# Tuning a nanobody against a Bermanella GST N-terminal domain-containing protein

The target is a GST N-terminal domain-containing protein from Bermanella.

Target sequence: MEKVASGLTLYVSDTCPYCTKVKKQVKHLNIPLTIKNLDRCHIYQKELLSGGGKAQVPCLKIDRSKGVEWVYRSEQIANYMDKKFQPKAKQRQLERASG

Starting nanobody, numbered sequentially along the chain: EVQLVESGGGLVQPGGSLRLSCVGSGRLDSSYNVGWYRQAPGQEPEFLARITTRGSLEYADSVKGRFTISRDLAKSTVYLQMDYLKPEDTAVYYCNAIDMRNYEYAWGQGTQVTVSS

Backbone model:
Amino acid sequence: MEKVASGLTLYVSDTCPYCTKVKKQVKHLNIPLTIKNLDRCHIYQKELLSGGGKAQVPCLKIDRSKGVEWVYRSEQIANYMDKKFQPKAKQRQLERASG
Amino acid sequence: EVQLVESGGGLVQPGGSLRLSCVGSGRLDSSYNVGWYRQAPGQEPEFLARITTRGSLEYADSVKGRFTISRDLAKSTVYLQMDYLKPEDTAVYYCNAIDMRNYEYAWGQGTQVTVSS
């Protein structure tokens, strides 16, 4: 029901430095997603437990056509967001520099 | 997984005091950030106080000067001393904890505080 155009939901806590880093990346790439802060609502902990299997942050919930993926590692989350949302011009620049 | 149990709630008159306890089932040691929150019916949870792994204390403006958070590491317990209670402090009070080593999160089931004459 609370579907964002990107199909992405990020579960965070204010005191988690990996969450802070991922949130900064979301802002930098202007990624349209829902942020659910576990400090603000105990129901979000239950969502993580029942859906992803553990109440650990950060966690990216990815709504796909065939199901839901739960990604718990901040490095995996960051790599996903870079690949999906990094600007085309920057990617072309990086490709030319390596070539 | 650490489990948290709050206790110490009850009925108290305006101006009174209560001491809440948050007891951890395992190692609620200095590696955890522990906080207190409250929720009145139909409202979002309100942050009240937090004690960090480094021992820093954080308080919401609404309770600063009236509420005091403390930690007893030997008992795996975090306390919330609440003084000068007002009817608006009526809520279910929750503690939560995040393990700063693996960022696992735990939330207690809550304890009711009712401030009424």

All structures and outcomes are computed rather than measured, reflecting how a structure prediction model rates each variant's interface.

## Round 1: N102V

What happens when polar N102, in the binder's CDR3, becomes a hydrophobic valine?

Prediction: The variant ranks worse than the starting design, which remains the parent. Neither is placed reliably on the target, so contacts cannot explain the difference.

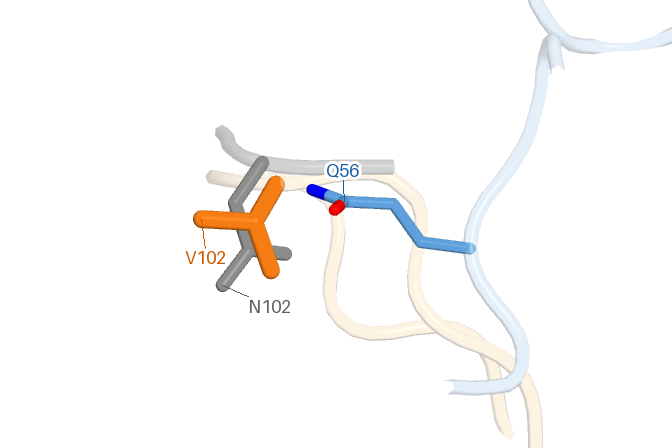
N102V near target Q56, with the old side chain gray, the new one orange and the target's residues blue. These views use one predicted model apiece and draw its polar contacts as dashes; a bond that most other predictions lack is treated as absent in the text.

## Round 2: N33S

How does a shorter polar residue, serine, fare at CDR1 position 33?

Prediction: The ranking is essentially unchanged, and the parent stays. S33 grazes target T15, but the parent's uncertain placement leaves no earlier contact to compare.

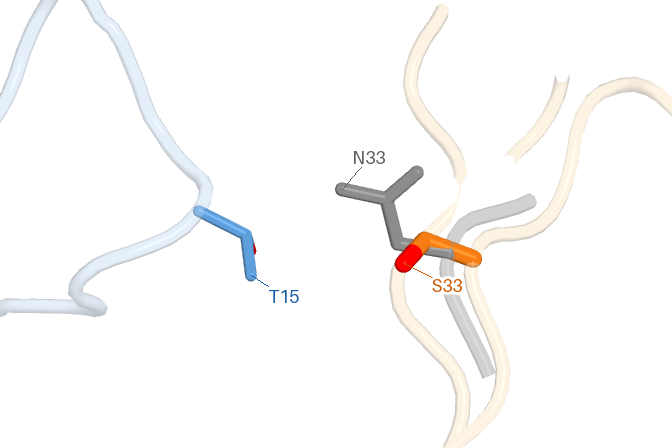
N33S beside target T15.

## Round 3: E104L

What if acidic E104 in CDR3 becomes leucine?

Prediction: The modelled interface improves, and E104L is carried forward. The nanobody now takes a definite position, with L104 resting against target Q56. Leucine may suit this spot because it can cover the glutamine without burying a charge.

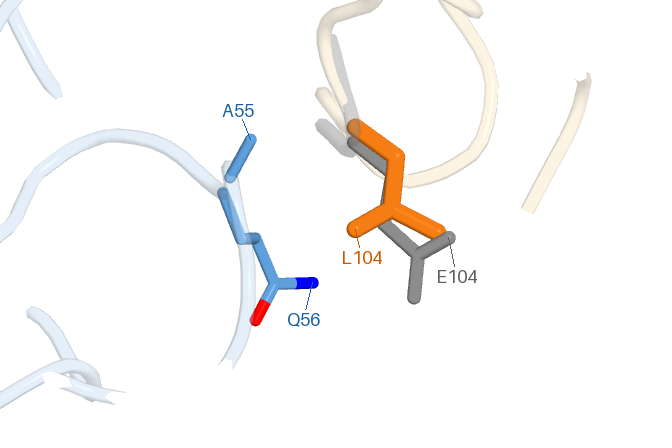
E104L with target A55 and Q56.

## Round 4: N96Y

How does the new parent respond to a bulky tyrosine at CDR3 position 96?

Prediction: The calculation disfavors it. N96 lies just within reach of target L38 and D39, whereas the tyrosine variant has no dependable placement. There may be too little room for a ring.

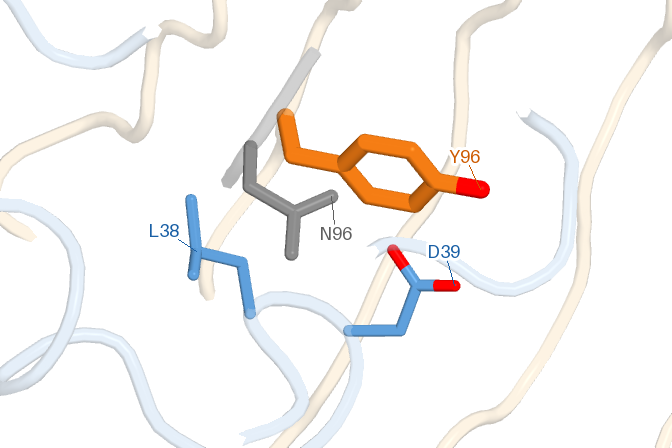
N96Y with target L38 and D39.

## Round 5: I98F

What does exchanging CDR3's branched I98 for phenylalanine do?

Prediction: The variant scores below the parent. I98 brushes target S13, T15 and V57, and with phenylalanine the docking becomes uncertain. Light contact need not mean there is space to fill.

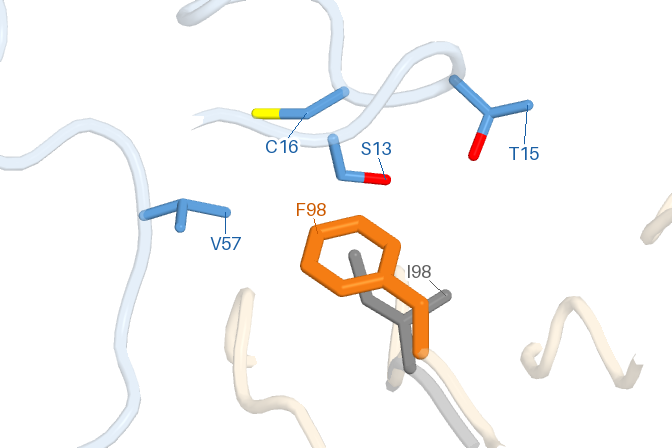
I98F among target S13, T15, C16 and V57.

## Round 6: Y105D

What follows if Y105 in CDR3 becomes a small, acidic aspartate?

Prediction: The modelled interface deteriorates sharply. Y105 lies against target S13, L38, D39 and A55. It hydrogen-bonds to D39 and to the backbones of L38 and D39, while its own backbone pairs with that of A55. Aspartate leaves no settled complex, plausibly because it removes the ring and brings a like charge near target D39.

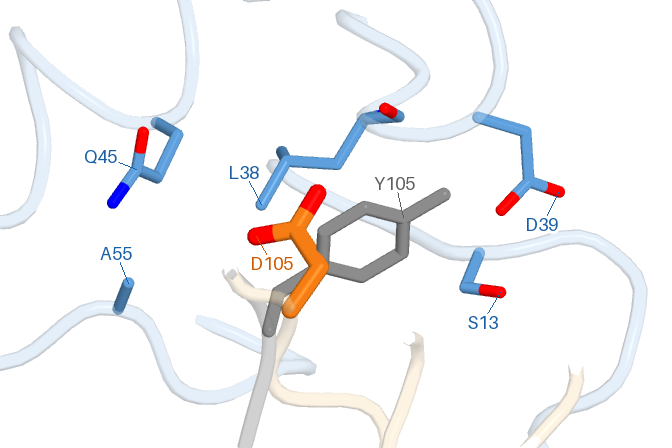
Y105D overlaid on the parent's pose, with target S13, L38, D39 and A55.

## Round 7: Y105R

And what about a positively charged arginine at the same position?

Prediction: It ranks far worse than the parent. The tyrosine's contacts again give way to an uncertain placement. Since both charges fare badly, the site probably calls for an uncharged ring, despite the target's acidic D39.

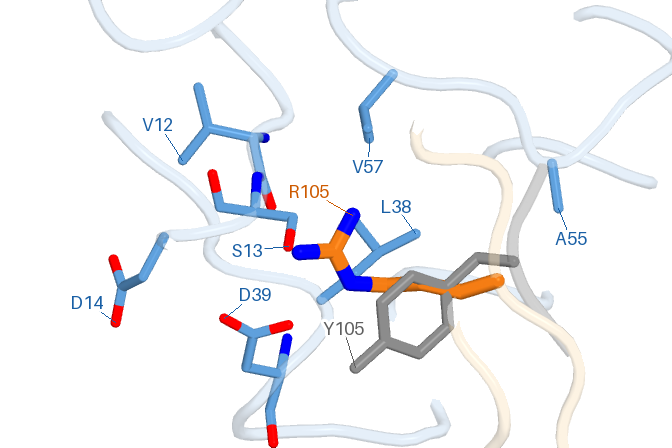
Y105R overlaid on the parent's pose, with target S13, D14, L38, D39 and A55.

## Round 8: Y105F

What is the effect of phenylalanine here, which removes only the tyrosine's hydroxyl?

Prediction: The calculation favors it, and Y105F joins E104L in the parent. The side-chain hydrogen bonds disappear, but the ring still meets target S13, L38 and D39, and the backbone bond to A55 persists. Binder N96 gains a hydrogen bond to the backbone of target D39, and binder W107 contacts target R40. The ring appears to matter more than its hydroxyl.

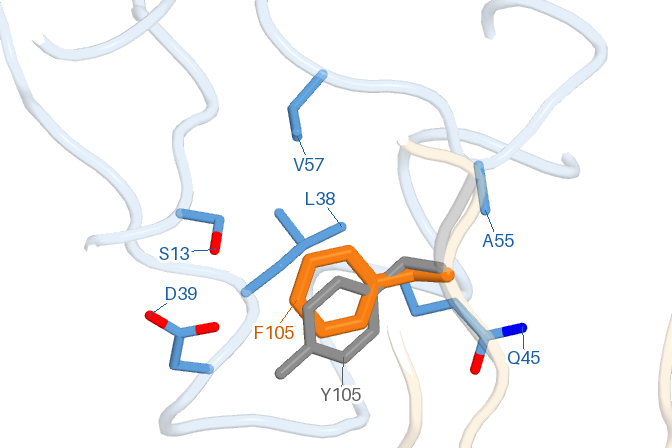
Y105F with target S13, L38, D39 and A55.

## Round 9: I98P

How does proline fare in place of CDR3's I98?

Prediction: The variant scores far below the parent. Isoleucine's glancing contacts with target S13, T15 and V57 give way to an unresolved docking. Proline restricts the backbone and lacks an amide hydrogen, so it may distort the loop.

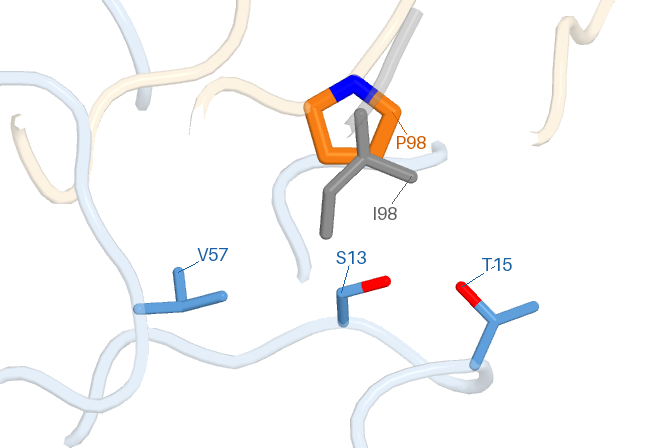
I98P overlaid on the parent's pose, with target S13, T15 and V57.

## Round 10: L104H

What if binder L104 becomes a more polar histidine?

Prediction: The design ranks worse. Leucine leans on target Q56, while the histidine variant cannot be positioned with confidence. Together with the original glutamate, this suggests a preference for a nonpolar side chain.

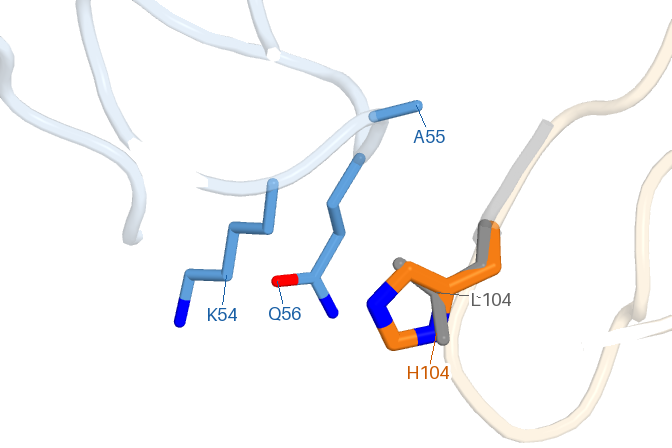
L104H with target K54, A55 and Q56.

## Round 11: M100Y

What comes of replacing M100 in CDR3 with tyrosine?

Prediction: The calculation strongly disfavors it. M100 sits against target T15, and with tyrosine no clear binding mode emerges. A flexible chain may fit where a rigid ring cannot.

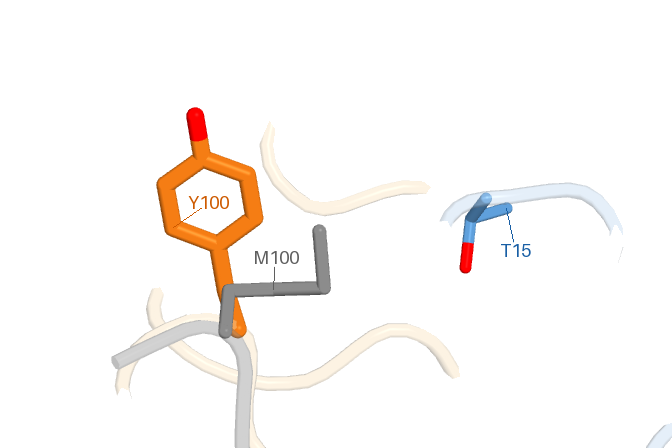
M100Y beside target T15.

## Round 12: T53S

What happens when T53 in CDR2 sheds a methyl group to become serine?

Prediction: The modelled interface improves greatly, and T53S enters the parent. Neither residue contacts the target consistently, so the effect is presumably indirect, by a route the contacts do not reveal.

Elsewhere, binder Q39 gains a hydrogen bond to target H42, and the backbone of binder W107 gains one to target Q45. Binder N96 switches from the backbone of target D39 to its side chain. Binder Y37 loses its bond to that backbone and its packing against target R40.

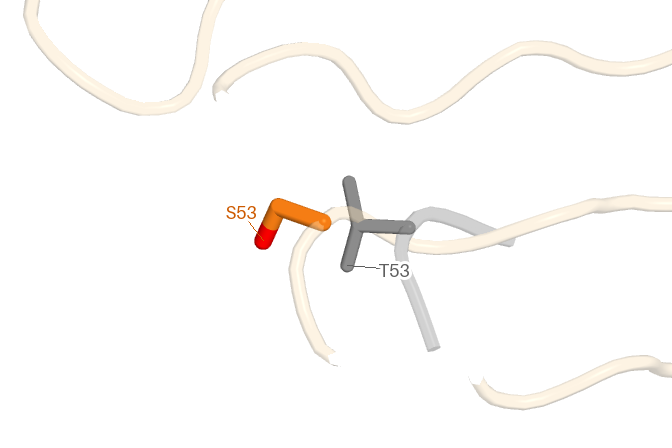
T53S, with no target residue near enough to draw.

## Round 13: R50N

How does shortening CDR2's R50 to a neutral asparagine play out?

Prediction: The variant ranks far worse. R50 reaches target T15, whereas asparagine makes no lasting contact, and the bond from binder Q39 to target H42 also goes. Arginine's length may help hold the nanobody's orientation.

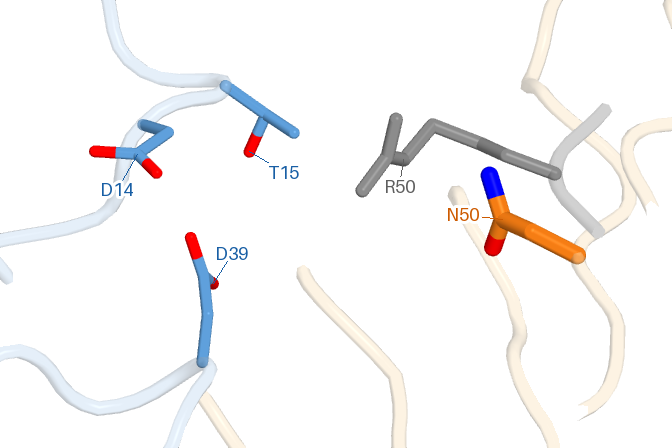
R50N with target D14, T15 and D39.

## Round 14: F105W

What does a larger aromatic, tryptophan, do at binder position 105?

Prediction: It scores far below the parent. F105 nestles among target S13, L38, D39 and Q45 and keeps its backbone bond to A55, but the tryptophan variant finds no reliable position. The site seems sized for a single ring.

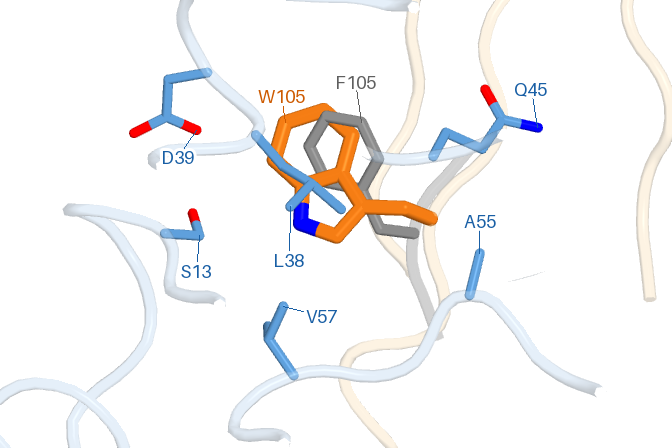
F105W with target S13, L38, D39, Q45 and A55.

## Round 15: N96E

What if binder N96 becomes a longer, negatively charged glutamate?

Prediction: The modelled interface deteriorates markedly. N96 hydrogen-bonds to target D39, while E96 bonds to target Q45 instead, perhaps repelled by the aspartate or simply too long. Binder P45, M100 and W107 gain packing against target C41, T15 and K46, respectively. However, binder N33 and R50 lose their interactions with target T15, and binder Q39 loses its bond to target H42.

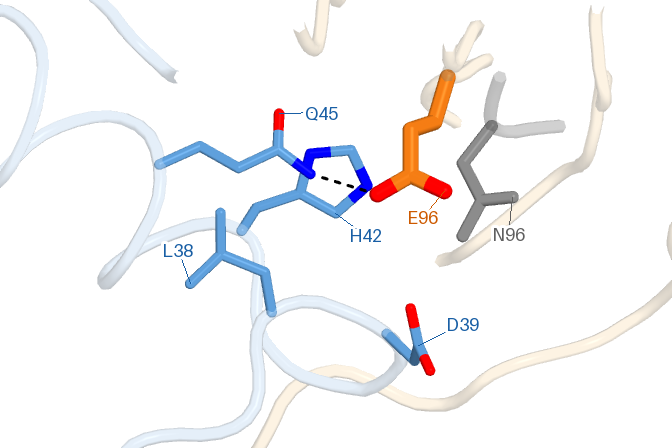
N96E with target L38, D39, H42 and Q45.

## Round 16: N33T

How does threonine fare at CDR1 position 33?

Prediction: It is strongly disfavored by the calculation. In this parent N33 hydrogen-bonds to target T15, which threonine only skims. The bonds from binder Q39 and N96 to target H42 and D39 also vanish, although binder W107 gains contact with target C41. Serine may have been tolerated earlier because the starting design had no established bond to lose.

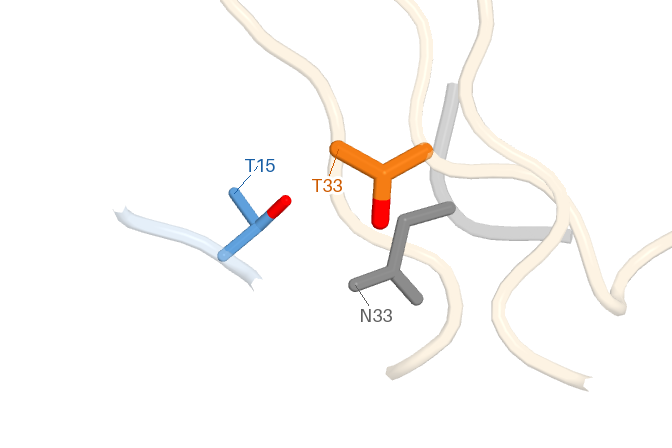
N33T beside target T15.

## Round 17: I98S

What results from a small, polar serine at CDR3 position 98?

Prediction: The design ranks far worse. I98 lightly meets target S13, T15, C16 and V57, and with serine the complex becomes ill-defined. Given the phenylalanine and proline results, isoleucine's branched, nonpolar shape may support the loop.

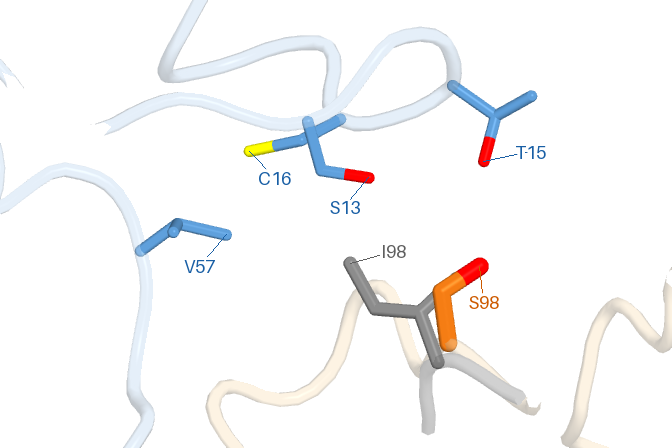
I98S overlaid on the parent's pose, with target S13, T15, C16 and V57.

## The resulting design

The best design is T53S/E104L/Y105F, which ranks far better than the start and has a confidently predicted interface.

Final sequence: EVQLVESGGGLVQPGGSLRLSCVGSGRLDSSYNVGWYRQAPGQEPEFLARITSRGSLEYADSVKGRFTISRDLAKSTVYLQMDYLKPEDTAVYYCNAIDMRNYLFAWGQGTQVTVSS

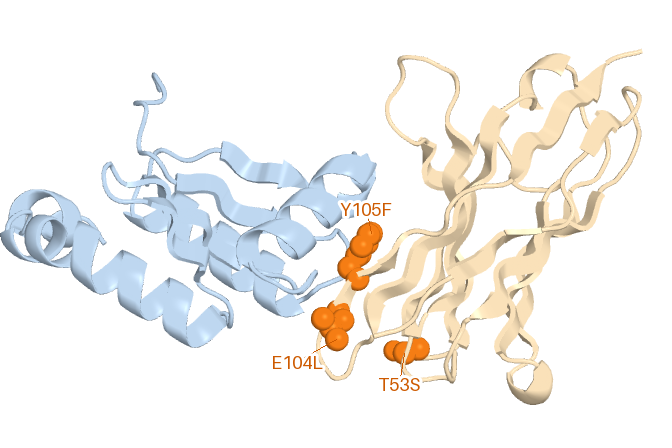
The final complex, with the target pale blue, the binder pale orange and the mutated side chains as orange spheres.

## What this target wants from a binder

The predictions favor an interface built around binder positions 103 to 105. Y103, which is never varied here, covers target C16, P17, Y18 and V57. Nonpolar L104 lies against target Q56, and F105 fits among target S13, L38, D39 and Q45. The backbones of Y103 and F105 pair with those of target V57 and A55.

Around this core, the calculation prefers asparagines at binder positions 33 and 96, bonding to target T15 and D39, and the long R50 against target T15. It also favors I98, M100 and S53, whose roles may be largely indirect. The binder's framework, also unvaried, extends the interface: Y37 meets target D39, P45 meets target R40, Q39 and Y94 meet target H42, and W107 spans target L38, D39, H42 and Q45.

In the binder, the predictions argue against charge or tryptophan at 105, glutamate or histidine at 104, and aromatic rings at 96, 98 or 100. They also disfavor glutamate at 96, proline or serine at 98, threonine at 33 and asparagine at 50.